The starting design is a nanobody that lies along a mostly helical face of its target, a RelE/ParE family toxin from a type II toxin-antitoxin system. Every structure and binding outcome here is computed, with no measurement behind it.

Target: MWDVRWSFEAESQYIDILSFWIEHNFSNTYSQKIMKAVEEAEETLSQNPYIAEEKEDCKNGIYFKYRKIVILRNFSLIYIVREAVEIVAFWDNRQDPQKLEI

Starting nanobody: QVQLVESGGGLVQAGGSLRLSCAASGSISGIVFVGWYRQAPGKQRELVAAIVPRGGAIYADSVKGRFTISRDNAKNTVYLQMNSLKPGDTAVYYCNLLARDNNRLQFYWGQGTQVTVSS

This is the structural model for those sequences.
């Protein structure tokens, strides 16, 4: 069993997305659906974090490796595997990708 | 375990005021979101007021200017001040929290408190 941890940035992004949909819909129903899907993803990663292929990208001359799971077709959960599974971003795929910070 | 207890409901005449309280107990490391919902007989539960993490308080159009949400972080308590009450405000009112419990974010609901506004 792997420990699954959220960076401060990733957790902040997650909370912002949950809050946005509550405000937008005046209902917590969709945010609860997002939370359930994230919980299922966390459980899956705790059992096998290698289910997603490792990817490499370069930003500002710095190379980094990451893995990605898509949540409800619209959100990306970005993580890396070290001594624990570290979730480093949670992103709405409809946002400008240039705003994603890892 | 986190438990929410609403209080302050009751019977009030139209034009009157009530203040609802929602006290959170248990091992809460932080409250991220707070909201008040209501459900009238035969209707769907609706969000009435919320405090969002970055934007302050938001209100449904039907209560804007009459209701005020607030929180006391020291007491882990959320309030809903309801002024100029109308018969249409009659409902069971529920508090709702998004909070960290044992390093996990979860939504919590109270059992509800009845508010009845007579004409």
């Amino acid at each position: 069993m792997w420990d699954v941890r959220w960076s401060f940035e990733a957790e902040s992004q997650y909370i912002d997305i949950l809050s946005f949909w509550i405000e937008h819909n005046f209902s917590n129903t969709y945010s609860q659906k997002i939370m359930k899907a994230v919980e299922e993803a966390e459980e899956t990663l705790s059992q096998n974090p290698y289910i997603a292929e490792e990817k490499e990208d370069c930003k500002n001359g710095i190379y980094f490796k990451y893995r990605k799971i898509v949540i409800l077709r619209n959100f990306s959960l970005i993580y890396i595997v070290r001594e624990a599974v570290e979730i480093v971003a949670f992103w709405d795929n409809r946002q400008d990708p240039q705003k994603l910070e890892i | 375990q986190v438990q929410l207890v609403e209080s302050g409901g009751g019977l009030v005449q139209a034009g009157g005021s009530l203040r609802l309280s929602c006290a959170a107990s248990g091992s809460i490391s932080g409250i991220v979101f707070v909201g008040w919902y209501r459900q009238a007989p035969g209707k769907q539960r609706e969000l009435v007021a919320a405090i969002v993490p970055r934007g302050g308080a938001i209100y449904a159009d039907s209560v804007k200017g009459r209701f005020t949400i607030s929180r006391d972080n020291a007491k882990n308590t959320v309030y809903l001040q309801m002024n100029s009450l109308k018969p249409g405000d009659t409902a069971v009112y529920y508090c709702n929290l998004l909070a960290r419990d044992n390093n996990r974010l979860q939504f919590y609901w109270g059992q509800g408190t009845q508010v009845t506004v007579s004409s």

Numbering runs sequentially along each chain, not by an antibody scheme. The binder's Val32, Phe33, Pro53, Leu98, Leu105 and Phe107 cover a hydrophobic patch that includes target Ile15, Ile22 and Met35. Binder Arg54, Arg100 and Arg104 form salt bridges with target Asp16, Glu11 and Glu39, respectively, while the framework meets target Phe26 and Asn28.

Trial 1. What is the binding consequence of swapping arginine 54 to threonine and phenylalanine 107 to tyrosine?

Prediction: Reduced binding, so the start remains the running best. The variant cannot be placed reliably. Threonine cannot keep the salt bridge to target Asp16, and tyrosine adds a hydroxyl to a ring nestled against target Ile22 and Met35. Either swap could be responsible.

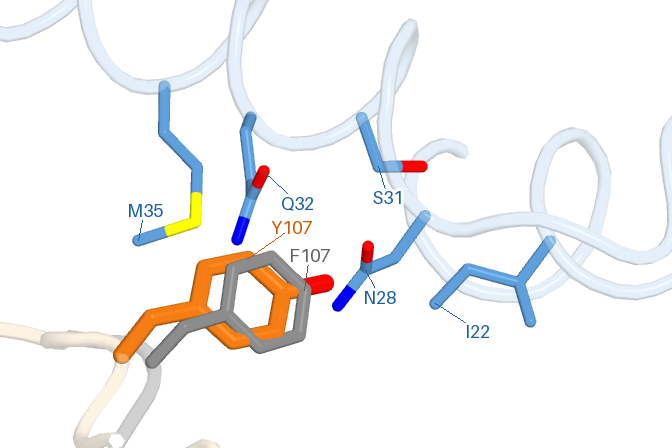
Phenylalanine 107 to tyrosine, old side chain gray and new orange, with target Ile22, Asn28, Ser31, Gln32 and Met35 in blue. Here and below, any dashes link polar atoms that lie close in one sampled model; a bond that most other predictions lack is treated as absent in the text.

Trial 2. Do valine 32 to leucine, valine 34 to methionine and valine 52 to leucine sacrifice binding strength?

Prediction: No, computed strength improves, and all three swaps are kept. Binder Leu52 reaches target Glu23, where the shorter valine has no steady contact. Position 32 stays against target Ile15, and position 34 stays off the interface. The added reach may explain the gain, although binder Tyr37 loses its packing against target Asn28.

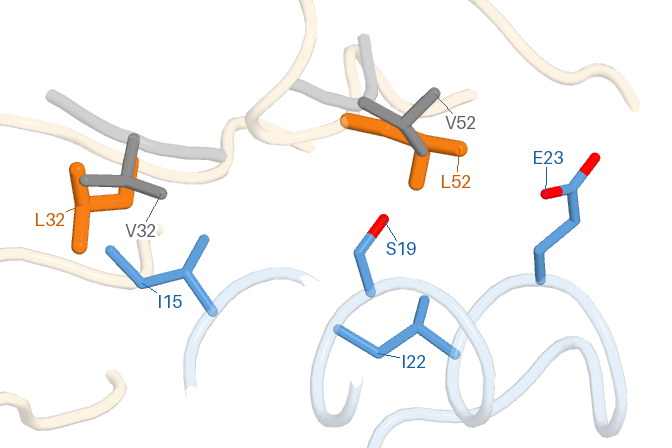
Valine 32 to leucine and valine 52 to leucine, with target Ile15, Ser19, Ile22 and Glu23.

Trial 3. Do phenylalanine 33 to leucine, glycine 56 to arginine and asparagine 103 to glycine tend to improve or spoil binding?

Prediction: They improve modelled binding greatly and are carried forward. Binder Arg56 forms a salt bridge with target Glu23, which glycine cannot offer. Leu33 keeps the old ring's contact with target Ile22, and position 103 has no steady partner before or after. The new charge pair is the likeliest contributor, though it is not tested alone.

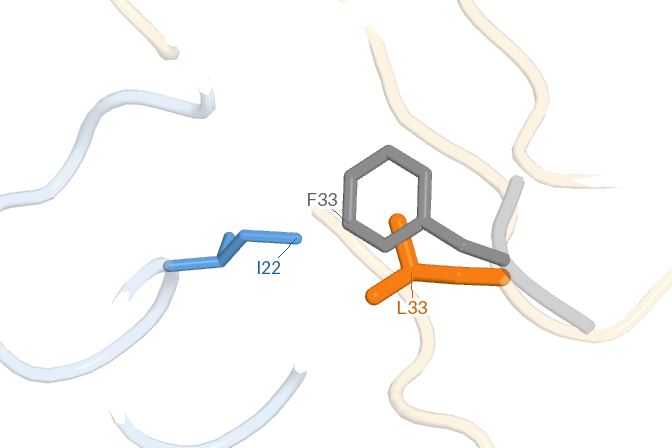
Phenylalanine 33 to leucine, beside target Ile22.

Trial 4. Is the version with leucine 105 to valine and glutamine 106 to arginine a better binder than the running best?

Prediction: Yes, it is expected to bind better and becomes the running best. Binder position 106 goes from grazing target Met35 to a salt bridge with target Glu39, which binder Arg104 gives up. Position 105 shifts from target Tyr14 to Glu11 and Ile15, and binder Leu98 from target Met35 to Leu18. The loop may simply sit better this way.

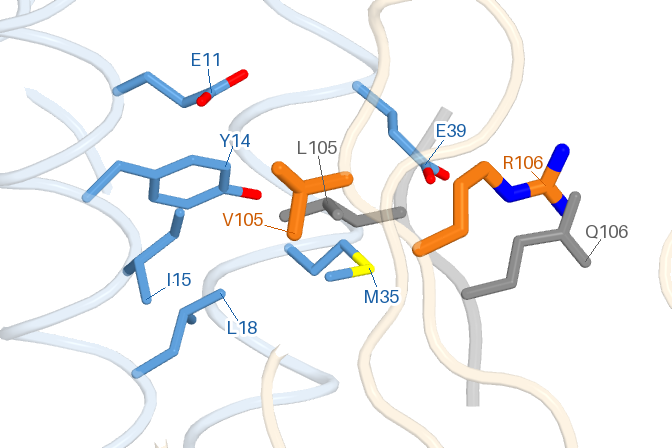
Leucine 105 to valine and glutamine 106 to arginine, with target Glu11, Tyr14, Ile15, Met35 and Glu39.

Trial 5. Do leucine 52 to phenylalanine and arginine 56 to tyrosine do anything to binding at all?

Prediction: Yes, they weaken predicted binding sharply and are dropped. Binder position 52 leaves target Glu23 for Ser19, and Tyr56 offers Glu23 a hydrogen bond and packing in place of a salt bridge. Binder Leu33, Tyr37 and Pro53 also lose contacts, suggesting that the added bulk unsettles the fit.

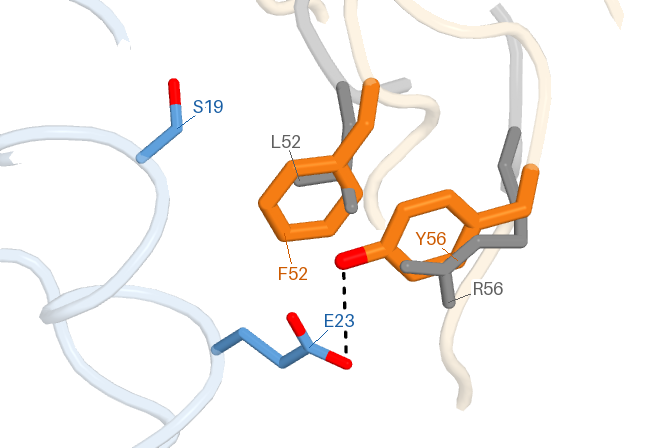
Leucine 52 to phenylalanine and arginine 56 to tyrosine, with target Ser19 and Glu23.

Trial 6. If only improved binding earns a place, do proline 53 to phenylalanine and asparagine 96 to glutamate qualify?

Prediction: They don't; computed binding goes down. Binder Phe53 keeps target Ile15 and spreads onto Ser12 and Asp16, while Glu96 hydrogen bonds to target Gln32 as well as Asn28. Losses elsewhere may outweigh these gains: binder Leu33 leaves target Ile22, and binder Tyr37 and Phe107 lose contacts with target Asn28.

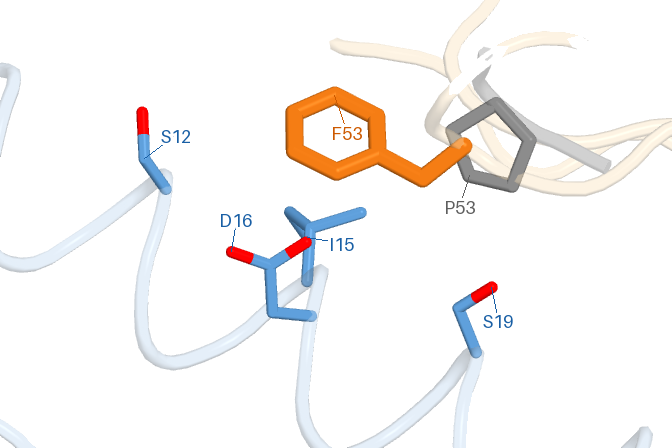
Proline 53 to phenylalanine, with target Ser12, Ile15, Asp16 and Ser19.

Trial 7. What happens to binding with leucine 52 to phenylalanine, arginine 56 to serine and asparagine 96 to leucine?

Prediction: Greatly reduced binding, and the running best stands. No trustworthy pose emerges, but serine cannot form the salt bridge to target Glu23, and a leucine side chain cannot hydrogen bond to target Asn28. Binder Phe52 again accompanies a large loss.

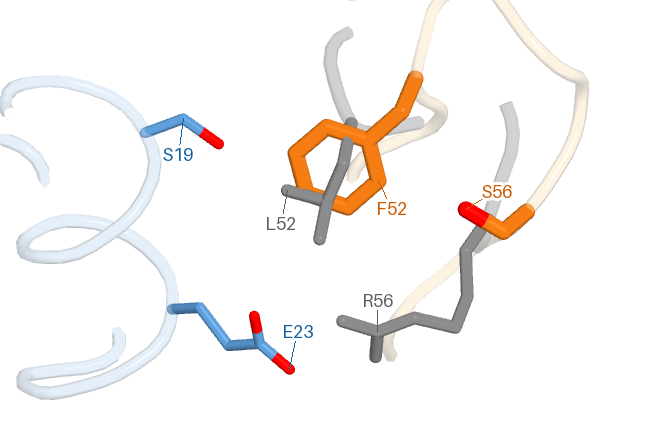
Leucine 52 to phenylalanine and arginine 56 to serine, laid onto the earlier design's pose near target Ser19 and Glu23.

Trial 8. Is binding strength sacrificed by arginine 56 to valine and phenylalanine 107 to isoleucine?

Prediction: Yes, much of the modelled strength is lost, and neither swap is kept. Binder Val56 lets go of target Glu23. Ile107 retains target Gln32 and Met35 but misses Ile22, Asn28 and Ser31, which the broader ring covers. Both the lost charge pair and the thinner packing could matter.

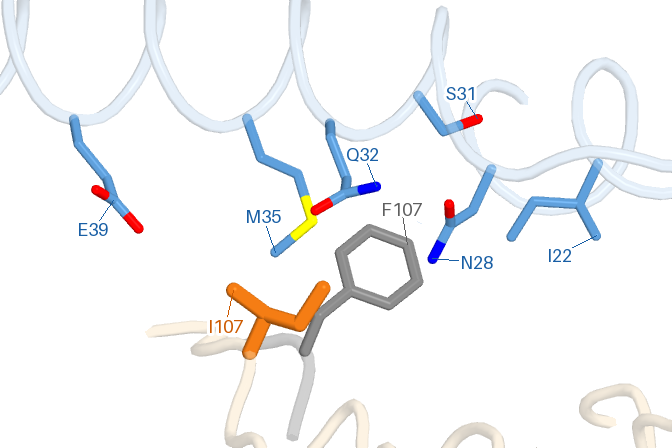
Phenylalanine 107 to isoleucine, with target Ile22, Asn28, Ser31, Gln32 and Met35.

Trial 9. Are leucine 33 to tyrosine and arginine 56 to tyrosine likely to improve binding or spoil it?

Prediction: They seem to do neither, so the running best stays. Binder Tyr33 keeps target Ile22 but loses Ser19. Tyr56 again trades the salt bridge with target Glu23 for a hydrogen bond and packing. Since that trade is tolerated here, binder Phe52 becomes the stronger suspect in trial 5.

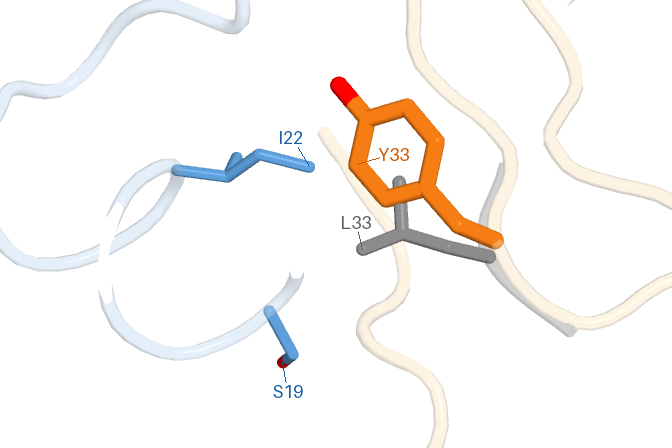
Leucine 33 to tyrosine, with target Ser19 and Ile22.

Trial 10. Does the version with leucine 33 to glutamine and tyrosine 59 to methionine outbind the running best?

Prediction: No, it is expected to be a far poorer binder and is set aside. Binder Gln33 only brushes target Ser19 and Ile22, where leucine packs, and hydrogen bonds to target Asn28 and Gln32 disappear elsewhere. Position 59 hardly meets target Phe26 in either form, but could matter by supporting the binder's own structure.

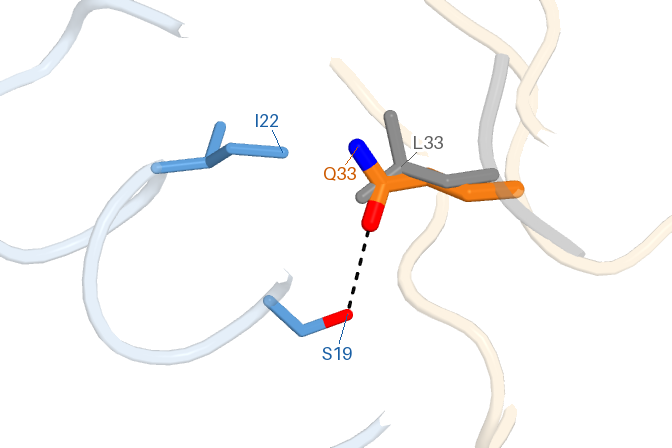
Leucine 33 to glutamine, with target Ser19 and Ile22.

Trial 11. Do leucine 52 to threonine, leucine 98 to tryptophan and glycine 103 to histidine affect binding at all?

Prediction: Yes, they weaken computed binding severely and are discarded. With no dependable pose, the cause is uncertain. Tryptophan may be too large for leucine's place against target Leu18, threonine may fall short of target Glu23, and histidine removes glycine's flexibility near target Glu11.

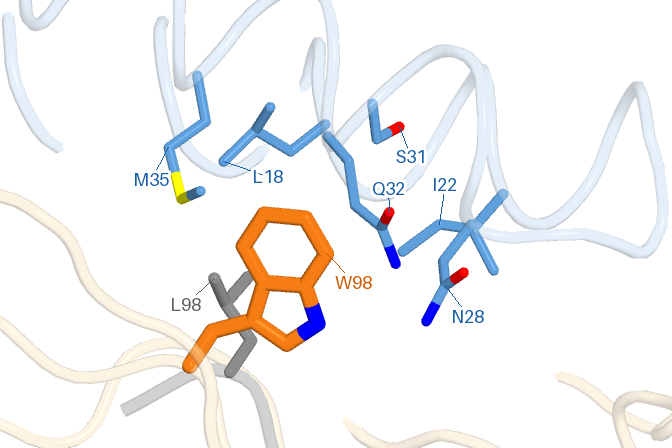
Leucine 98 to tryptophan, with target residues including Leu18, Ile22 and Met35.

Trial 12. With a budget only for better binders, do leucine 32 to methionine, asparagine 96 to aspartate and arginine 100 to lysine qualify?

Prediction: They don't; predicted binding is about flat. Each new side chain does its predecessor's job, which probably explains the tie. Binder Met32 rests on target Ile15, Asp96 hydrogen bonds to target Asn28, and Lys100 pairs with target Glu11.

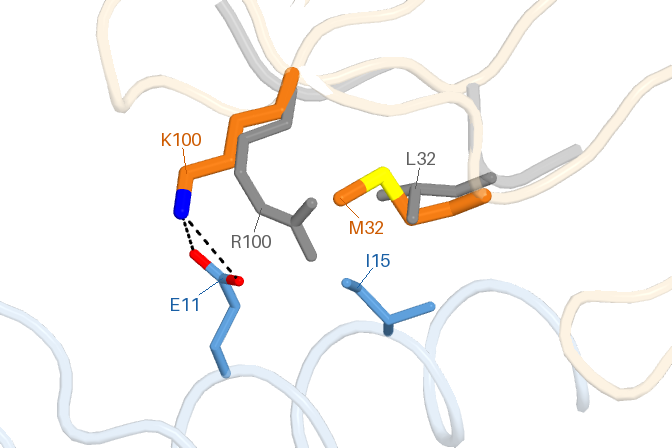
Arginine 100 to lysine and leucine 32 to methionine, with target Glu11 and Ile15.

Trial 13. What do leucine 33 to aspartate and proline 53 to threonine mean for binding?

Prediction: Essentially unaltered binding, and the swaps are not kept. Both positions retain their packing, 33 against target Ser19 and Ile22, and 53 against target Ile15 and Ser19. Each adds a hydrogen bond to that serine, Thr53 through backbone. These bonds may only repay the cost of taking polar groups out of water.

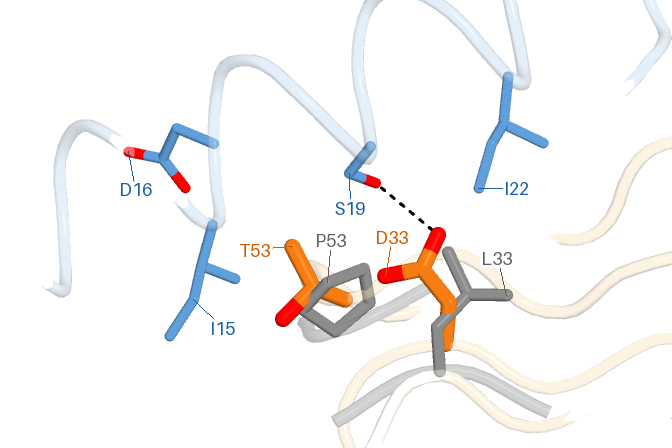
Proline 53 to threonine and leucine 33 to aspartate, with target Ile15, Asp16, Ser19 and Ile22.

Trial 14. Do tyrosine 59 to methionine, glycine 103 to asparagine and arginine 106 to isoleucine sacrifice binding strength?

Prediction: Yes, modelled strength falls steeply, and the running best holds. Binder Ile106 loses the salt bridge to target Glu39 and merely grazes Met35, while packing on target Leu18, Ser19 and Ile22 loosens elsewhere. The lost charge is a plausible cause. Positions 59 and 103 scarcely touch the target, though binder Met59 also features in trial 10's large loss.

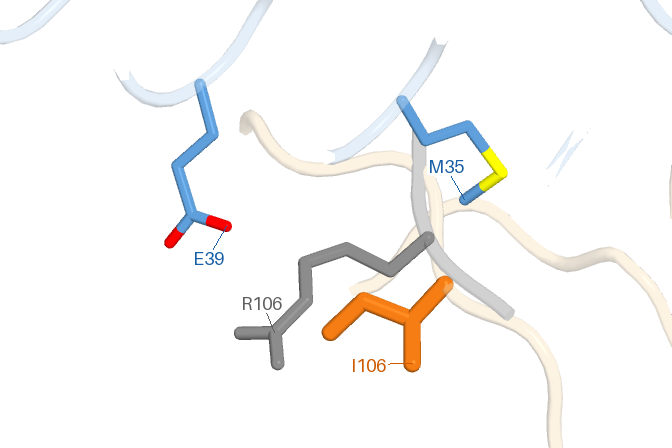
Arginine 106 to isoleucine, with target Met35 and Glu39.

Trial 15. Do leucine 32 to phenylalanine, leucine 33 to tyrosine and phenylalanine 107 to isoleucine tend to help or harm binding?

Prediction: Apparently neither, so nothing is carried forward. Binder Ile107 again gives up target Ile22, Asn28 and Ser31, while Tyr33 holds target Ile22 and Phe32 touches target Glu11 as well as Ile15. Either the new rings compensate, or trial 8's loss owes more to binder Val56.

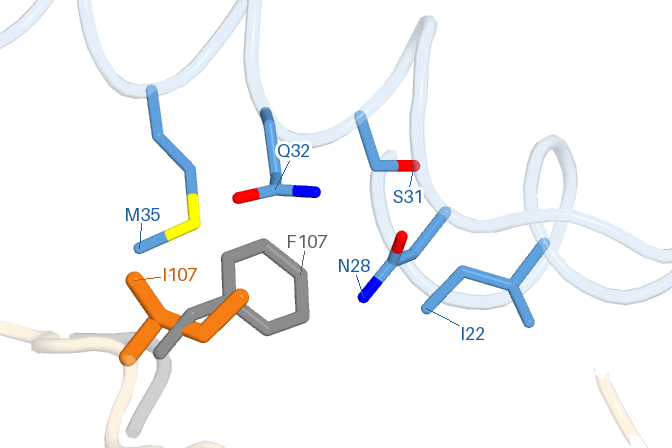
Phenylalanine 107 to isoleucine, among target Ile22, Asn28, Ser31, Gln32 and Met35.

Trial 16. Is the version with leucine 33 to arginine, leucine 52 to phenylalanine and phenylalanine 107 to aspartate a better binder than the running best?

Prediction: No, it is expected to be much poorer and is dropped. It finds no convincing placement. Binder Arg33 and Asp107 would bring charges onto the patch around target Ile22 and Met35, where burial is probably costly, and the suspect Phe52 is present too.

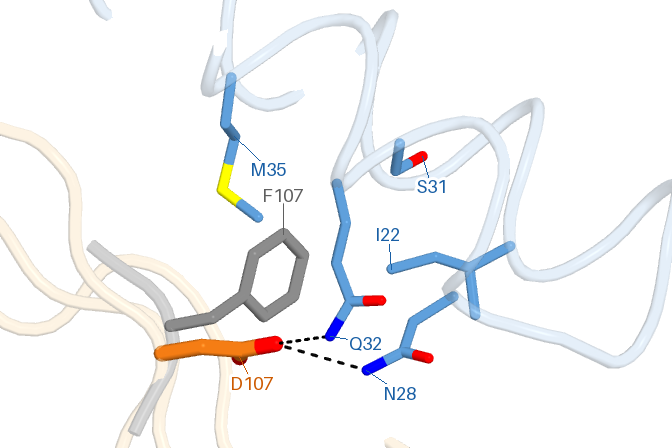
Phenylalanine 107 to aspartate, with target Ile22, Asn28, Ser31, Gln32 and Met35.

Trial 17. Do proline 53 to glutamine, leucine 98 to tyrosine and arginine 106 to valine make any difference to binding?

Prediction: Yes, they weaken computed binding and are left behind. Binder Gln53 trades packing on target Ile15 for hydrogen bonds to Asp16 and Ser19, and Tyr98 extends from target Leu18 to Ile22 and Met35. These additions may not offset losing the salt bridge from position 106 to target Glu39 and the bond from binder Tyr37 to target Asn28's backbone.

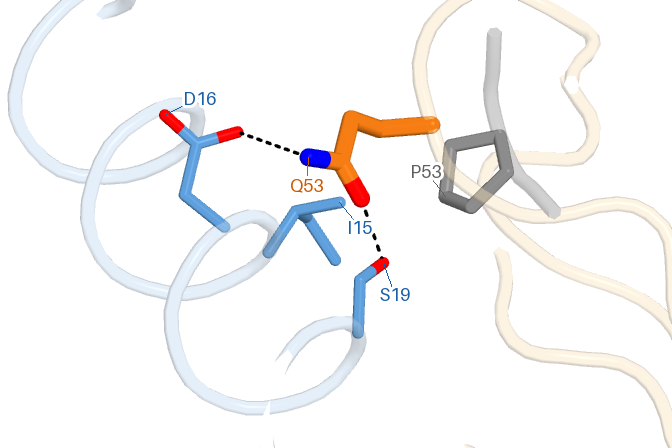
Proline 53 to glutamine, with target Ile15, Asp16 and Ser19.

Trial 18. If only improved binding counts, do leucine 32 to phenylalanine and alanine 57 to isoleucine qualify?

Prediction: They qualify; predicted binding goes up, and both are kept. Binder Phe32 lies on target Ile15 as leucine does, and position 57 still has no steady contact, so direct contacts explain little. The gain may be indirect, since binder Arg56 now also packs against target Glu23, and binder Arg104 against target Glu42.

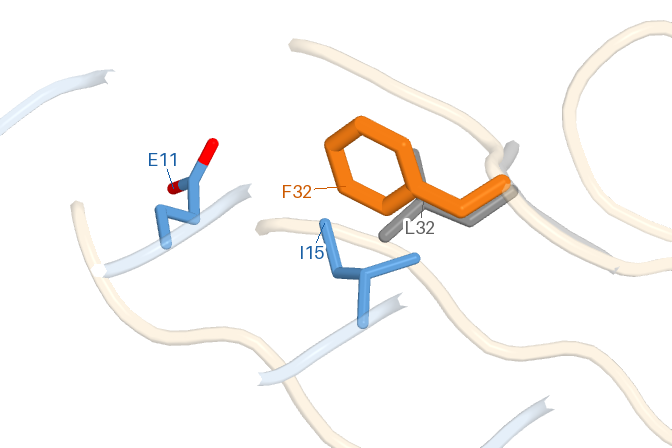
Leucine 32 to phenylalanine, with target Glu11 and Ile15.

The design from trial 18 is the best overall, with far better predicted binding than the start. It carries Phe32, Leu33, Met34, Leu52, Arg56, Ile57, Gly103, Val105 and Arg106.

Final nanobody: QVQLVESGGGLVQAGGSLRLSCAASGSISGIFLMGWYRQAPGKQRELVAAILPRGRIIYADSVKGRFTISRDNAKNTVYLQMNSLKPGDTAVYYCNLLARDNGRVRFYWGQGTQVTVSS

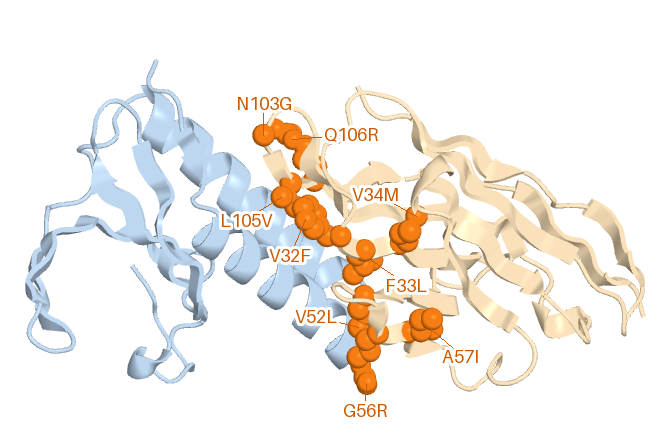
The whole final complex, target pale blue and binder pale orange, with side chains that differ from the start as orange spheres.

For this target, the predictions favor a hydrophobic center ringed by positive charge. Binder Phe32, Leu33, Pro53, Leu98, Val105 and Phe107 cover target Ile15, Leu18, Ile22 and Met35. Arginines at binder positions 54, 56, 100, 104 and 106 pair with target Asp16, Glu23, Glu11, Glu42 and Glu39, respectively. Binder Tyr37 and Asn96 hydrogen bond to target Asn28, while binder Leu47, Ile58 and Ala60 cradle target Phe26.

The predictions leave room for several hydrophobic side chains at binder position 32, tyrosine or aspartate at 33, tyrosine at 56, aspartate at 96 and lysine at 100. They disfavor designs with phenylalanine at 52, methionine at 59, large side chains at 53 or 98, aspartate at 107, or short uncharged replacements for Arg56 and Arg106. Because the swaps come in groups, each of these single-position preferences remains an inference.